# Redesigning a minibinder for a fungal metaxin protein

The starting design is a 63-residue minibinder with two helices and a short tail. It sits against a metaxin glutathione S-transferase domain-containing protein from Pleosporales.

Target: MSEVAGKESMFKNYASGVLPFILPASTETSKPPPPVPSAKLQRWAMNNTKEVVEEPGDLRYEAYLSLLDHRIRRAWLYSIYLSSNATSIAEPLYILPTSANPFVRLATASDLRRAAENEILKFSAIIDAEELYRQAEEAFEALETALGEDLWFFGAEKPGLFDASVFSYTHLLMDDSLGNGWTDTRLREALLKRSHLISHRDRIVASHFPFSNPGKSLQ

Starting design: MASLMSEEEREKMMKMLEKALEKVKKAEEESDDDDDDDDKLEEAIINFLFFLFIYLFYFGPLF

The predicted pose of the binder on its target:
């Protein structure tokens, strides 16, 4: 059971629960797939790459990882599934492509909303949007400070797993093709105040997706 | 939602993900006890994860 073989095997098993293009092979008939926590995806990636990819040596690494997993992730779940963005962002991205059947769409929307509520309530007695967004804004500020003037988190010479994890949130929030869809803009606005996080995301786009944004400000 | 993710955009991102995975497989075949080869494998894996995370955020309801 090598980790290489485990990577492909676990990748297909894990992705079959969340990837739309695998849904016919991985979904159970007409029921929507269960939501998969982003932390589970991160753990999968770390377990399948830990022999090759080193974790940062910074003593504050776990604290910054906690900002992503708790403050940013929970505000992201609220913003995507529980706010007015559920209709303008989540529905077009996750619900409409999975089925043309309106009853399946309603069930999927309900399941996603309930899953997001349950995740947030694991650590809160109530769902308080203003508190969620305030904590996320503080988390973005802390990540901004942690990045500082560096190209990559923790002074690395190349982007690492933590950079990829941050990018996962910042790229969706900053995608201009979704810009008018953000009807609840509070999480996006919290990110847009952080010029170094914006530059960090743009740097990754330029280096990893050069065909997606030709001629952007990086020229 | 006029500019909703199209089948073309999904296919484009899936193709980019497949290409990134092929680079990882190639880097694994070339990896021996050489530290330079391990650095190339690490870069390929991180690049694959960037594409994977983007794909899952856009086309999968991740939490």

The binder's second helix supplies most of the interface, laying F50, F53, I54 and F57 along a largely hydrophobic target surface that includes A164, F167 and W76. Its tail reaches the target's Y81 and L112, while its first helix touches more sparsely. All structures and binding outcomes here come from computation, not measurement.

## Round 1: Y58K

Problem: Is Y58K likely to reinforce the interaction with the target?

Solution: No, it likely undermines it. In helix 2, the binder's Y58 rests against the target's L172 and hydrogen-bonds to D175. Lysine could in principle pair with that aspartate, but the variant cannot be placed reliably, so its contacts are unknown. The starting design remains the current lead.

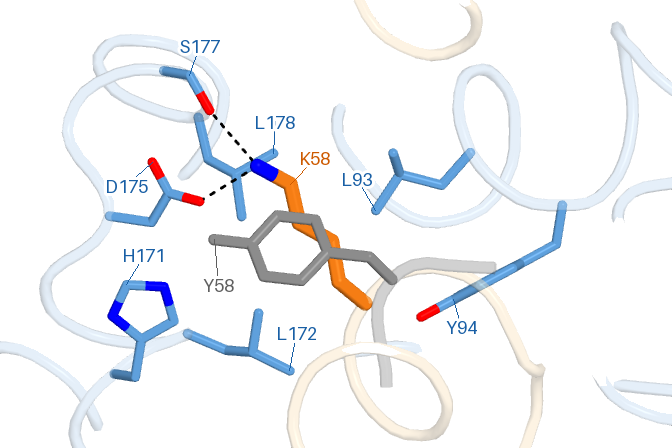
Y58K near target L172 and D175, with the old side chain gray, the new one orange and target residues blue. Here and below, any dashes link polar atoms that lie close in one sampled model; a bond that most other predictions lack is treated as absent in the text.

## Round 2: E42Y

Problem: Is E42Y neutral as far as binding goes?

Solution: No, it is predicted to be beneficial, and it gives us a new lead. In helix 2, E42 touches only the target's V53. Tyrosine also reaches V52 and K158 and hydrogen-bonds to the P159 backbone. This broader fit seems to outweigh the loss of a salt bridge between binder E43 and target K158.

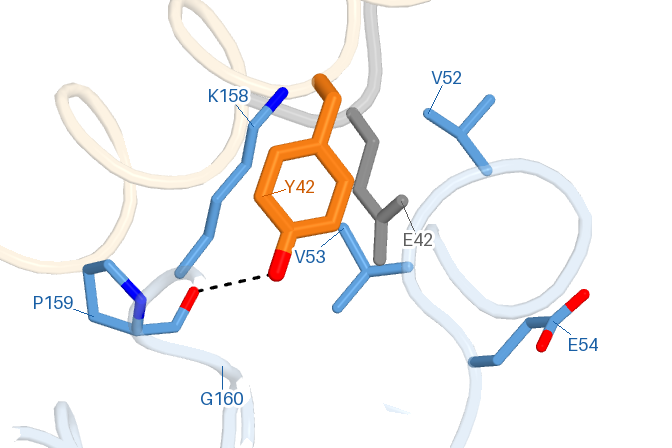
E42Y beside target V52, V53, K158 and P159.

## Round 3: M16I

Problem: What happens to binding if we go with M16I?

Solution: Predicted binding gets weaker, so methionine stays. Neither residue holds a steady target contact from this helix 1 position, leaving the drop unexplained.

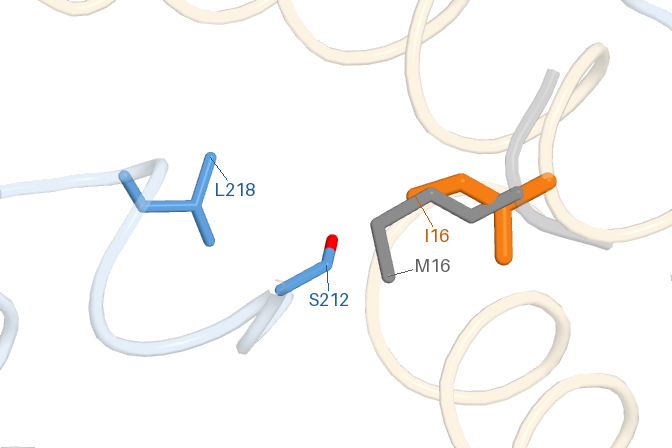
M16I with target S212 and L218.

## Round 4: Y58K with Y42 in place

Problem: Would Y58K make the current lead bind any differently?

Solution: Yes, it is predicted to bind far more weakly, and tyrosine is kept. Y58 lies against the target's H171 and L172 and hydrogen-bonds to D175, whereas the lysine variant again has no dependable placement.

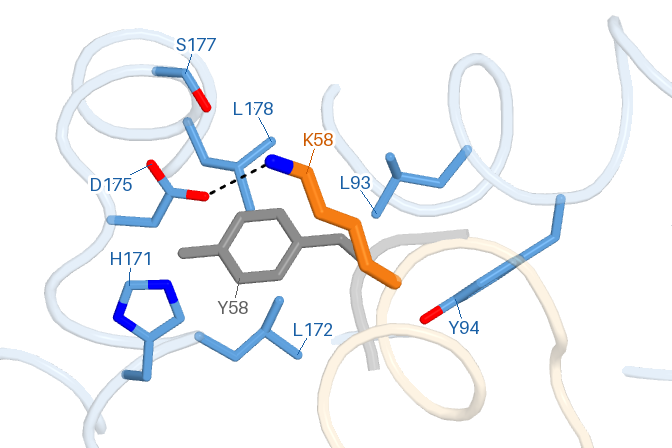
Y58K near target H171, L172 and D175.

## Round 5: Y42H

Problem: What is the verdict on Y42H?

Solution: Detrimental, by prediction, so Y42 stays. Histidine preserves the hydrogen bond to the target's P159 backbone and still touches V53 and K158, but it loses V52. The larger tyrosine ring may cover this patch better, although contacts also disappear elsewhere, including in the binder's tail.

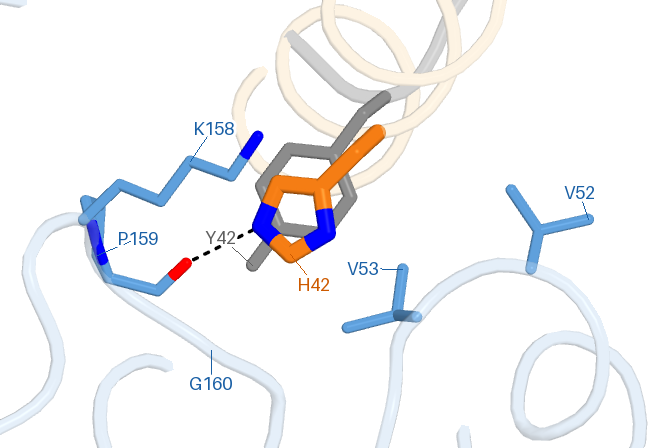
Y42H beside target V52, V53, K158 and P159.

## Round 6: E9R

Problem: Is the E9R variant better, worse or a tie?

Solution: A predicted tie, and the lead is unchanged. In helix 1, E9 has no steady partner, and arginine only grazes the target's Q219. Reversing a charge so loosely engaged appears to matter little.

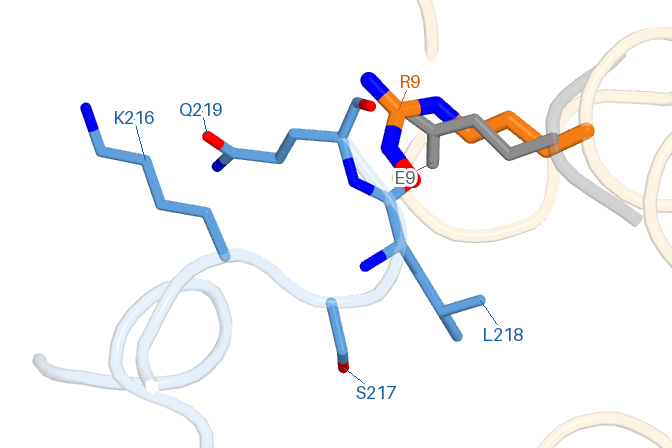
E9R near target K216, L218 and Q219.

## Round 7: F57K

Problem: Is F57K likely to strengthen the interaction?

Solution: Yes, it likely does, and it joins the lead. In helix 2, lysine keeps phenylalanine's contacts with the target's W76, S168 and Y169, plus the backbone hydrogen bond to Y94. Its long hydrocarbon stem plausibly stands in for the ring.

The gain may come from the tail. Binder L62 leaves target S38, settles against Y81 and L112, and forms a backbone hydrogen bond to R73.

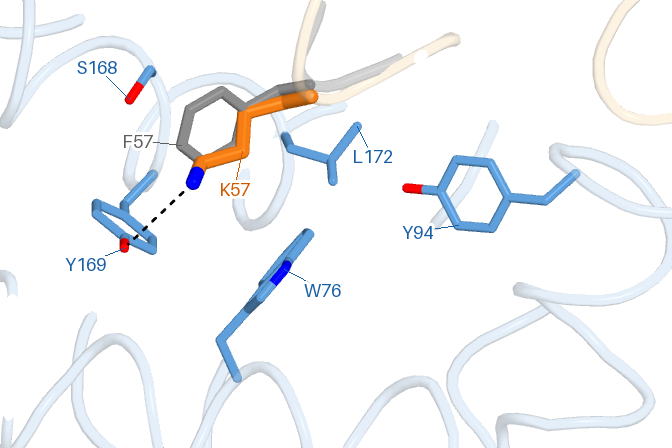
F57K among target W76, Y94, S168 and Y169.

## Round 8: F51Y and Y58K

Problem: Is combining F51Y with Y58K a neutral change?

Solution: No, the pair is predicted to help, and both are carried forward. In helix 2, Y51 retains phenylalanine's contact with the target's F209 and adds a hydrogen bond to the H208 backbone. Binder K58 still touches target L172 and L178, replaces tyrosine's hydrogen bond to D175 with a salt bridge, and bonds to Y94 through its backbone. The binder also shifts, bringing its S3 against target L96 and P97.

Y58K alone fares badly in earlier leads, so its surroundings evidently matter. F51Y, the earlier F57K or both could be responsible, and neither new substitution can claim the gain alone.

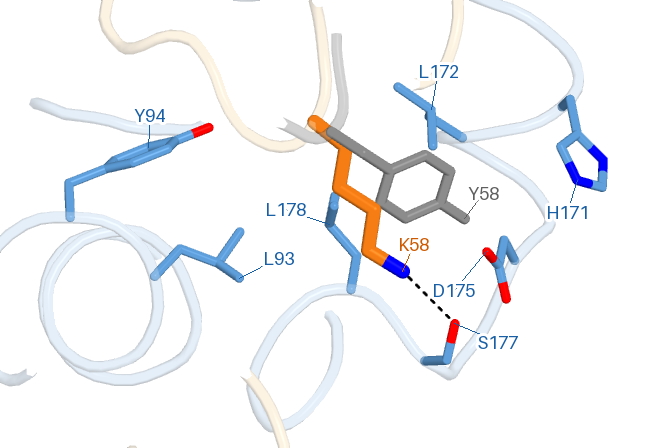
Y58K among target Y94, L172, D175 and L178.

## Round 9: S6I

Problem: What does S6I do to binding?

Solution: Predicted binding is roughly unchanged, so serine stays. In helix 1, S6 hydrogen-bonds to the target's P92 backbone, while isoleucine leans on P92 and L93. Trading a polar bond for nonpolar contact seems to break even.

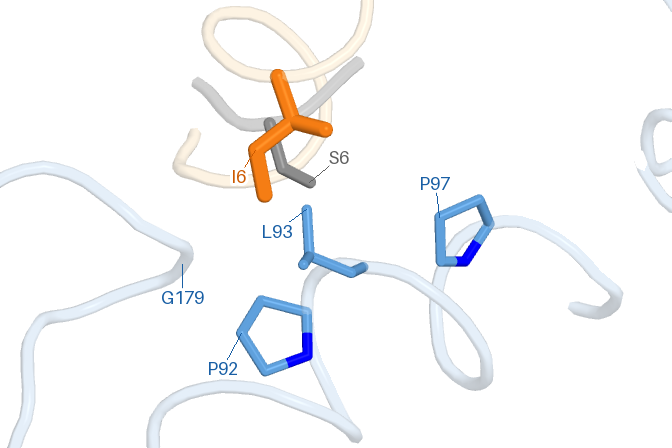
S6I beside target P92 and L93.

## Round 10: L62F

Problem: Would an L62F variant bind any differently from the current lead?

Solution: No, essentially no difference is predicted, and leucine remains. In the tail, L62 already nestles among the target's Y81, L112, A115 and A116. Phenylalanine adds L77 and E119 as the binder shifts, but leucine apparently fills the site well enough.

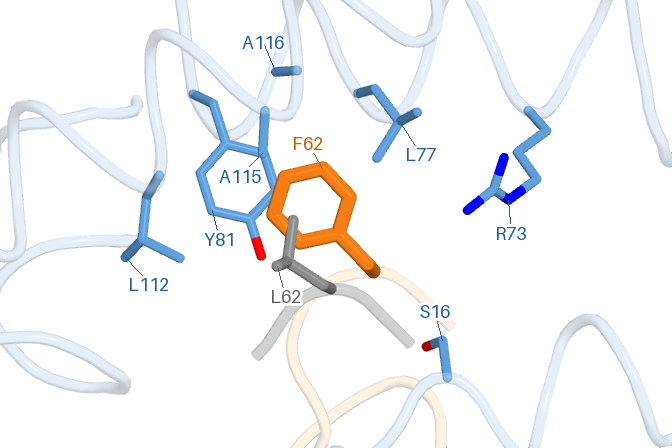
L62F among target L77, Y81, L112 and A116.

## Round 11: I46M

Problem: What is the verdict on I46M?

Solution: Neutral in the prediction, so I46 stays. The binder moves, yet both side chains reach from helix 2 to the target's P159 and G160. This patch seems to accept a branched or an unbranched hydrophobic residue.

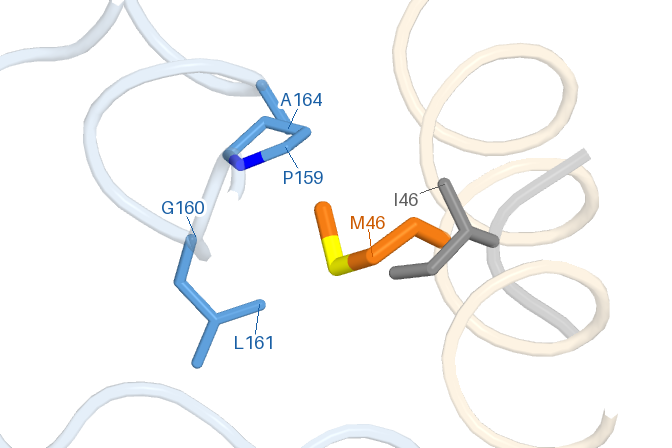
I46M beside target P159 and G160.

## Round 12: L52V

Problem: Does L52V rate as better, worse or a tie?

Solution: Far worse, by prediction, and it is dropped. In helix 2, L52 only brushes the target's L41, and valine only brushes V18 and P35. The binder shifts, and its S3 leaves target L96 and P97. These contacts hardly explain so large a drop, though valine's poorer fit in helices may contribute.

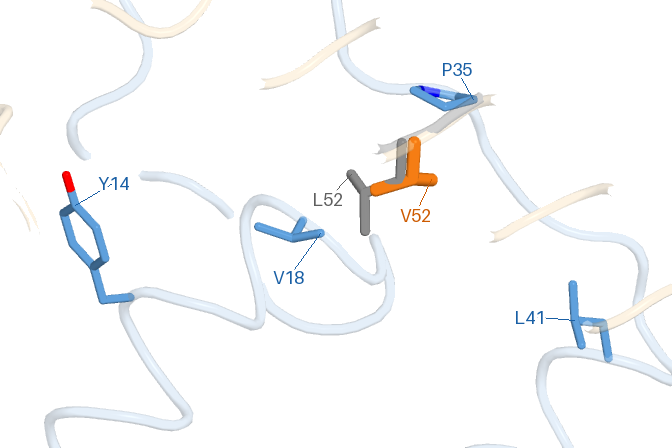
L52V near target V18, P35 and L41.

## Round 13: K57N

Problem: Is K57N likely to reinforce the interaction?

Solution: No, it likely undermines it severely, so lysine stays. In the current lead, K57 lies along the target's W76, S168, Y169 and L172 and hydrogen-bonds to Y169. Asparagine bonds to Q42 and S168 and keeps L172, but loses W76 and Y169 as the binder shifts. It is probably too short and polar to cover the surface that lysine and phenylalanine both reach.

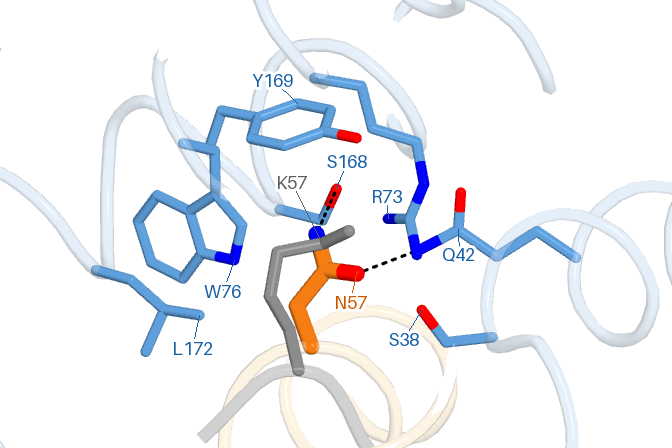
K57N among target Q42, W76, S168 and Y169.

## Round 14: M14E and L62F

Problem: Are M14E and L62F together neutral for binding?

Solution: Yes, they are predicted to be, and neither is kept. In helix 1, M14 skims the target's V36, while glutamate skims I22 and L23. Binder F62 retains leucine's contacts and adds target L77, again suggesting that extra bulk offers little here.

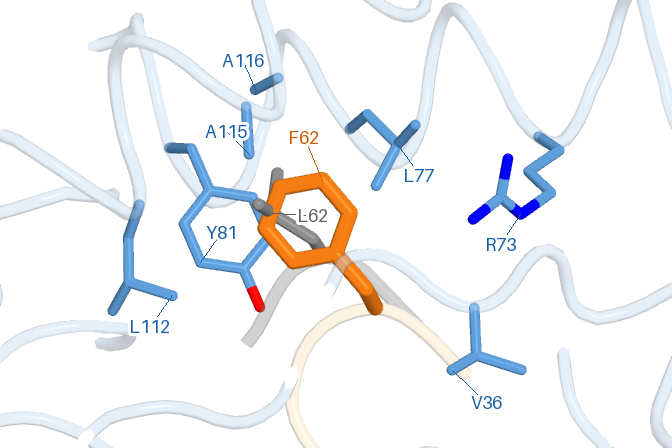
L62F with target R73, L77, Y81 and L112.

## Round 15: G60Y

Problem: What happens to binding with G60Y?

Solution: Very little, according to the prediction, so glycine stays. In the tail, G60 scarcely meets the target's Y94. Tyrosine contacts P34 and V36 and hydrogen-bonds to the P34 backbone. However, the binder shifts and its S3 loses target L96, which may offset those gains.

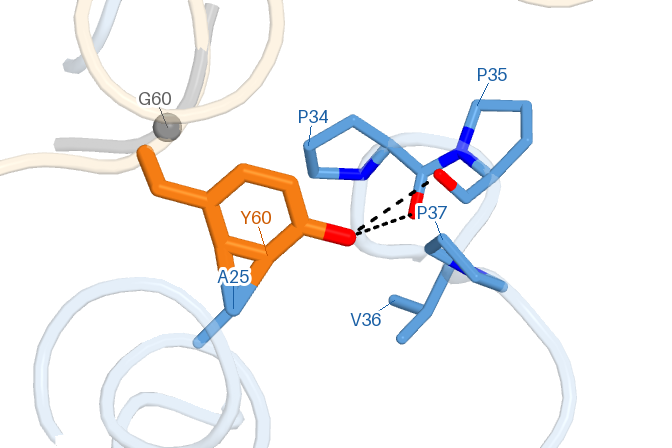
G60Y beside target P34 and V36.

## Round 16: N47K and I54V

Problem: Would N47K with I54V change how the current lead binds?

Solution: No, predicted strength is about the same, and neither helix 2 substitution is adopted. N47 hydrogen-bonds to the target's H208, which lysine only grazes, and binder Y51 loses its bond to that residue too. Valine keeps isoleucine's contacts with target F167, S168, H171 and L172. The hydrogen bonds may be dispensable, unless valine compensates for them.

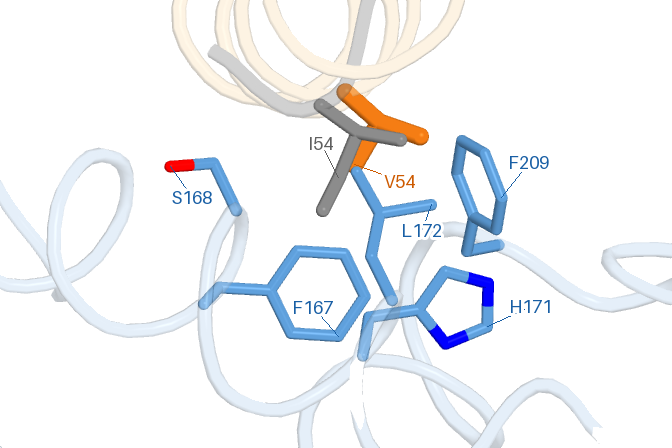
I54V among target F167, S168, H171 and L172.

## The final design

The best design comes from round 8. It carries E42Y, F51Y, F57K and Y58K and is predicted to bind far better than the start, with a confidently modelled interface.

Final sequence: MASLMSEEEREKMMKMLEKALEKVKKAEEESDDDDDDDDKLYEAIINFLFYLFIYLKKFGPLF

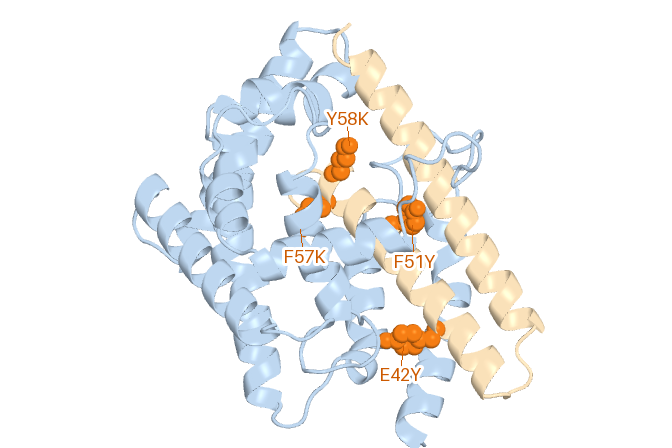
The final complex, with the target pale blue, the binder pale orange and side chains that differ from the start as orange spheres.

## What this target wants

The predictions favor a hydrophobic face on helix 2, built from binder I46, F50, F53 and I54, with a leucine-sized or larger hydrophobic residue at tail position 62. At position 42 they favor tyrosine, which combines broad contact with a hydrogen bond to the target backbone. Position 57 does best with lysine, long enough to reach target W76 and Y169. Binder Y51 and K58 are favored as a pair alongside K57, with K58 meeting target D175.

The predictions argue against asparagine at 57, valine at 52, histidine at 42, isoleucine at 16, and lysine at 58 while 51 and 57 are still phenylalanine. Larger side chains at 6, 60 and 62 add contacts but bring no predicted gain.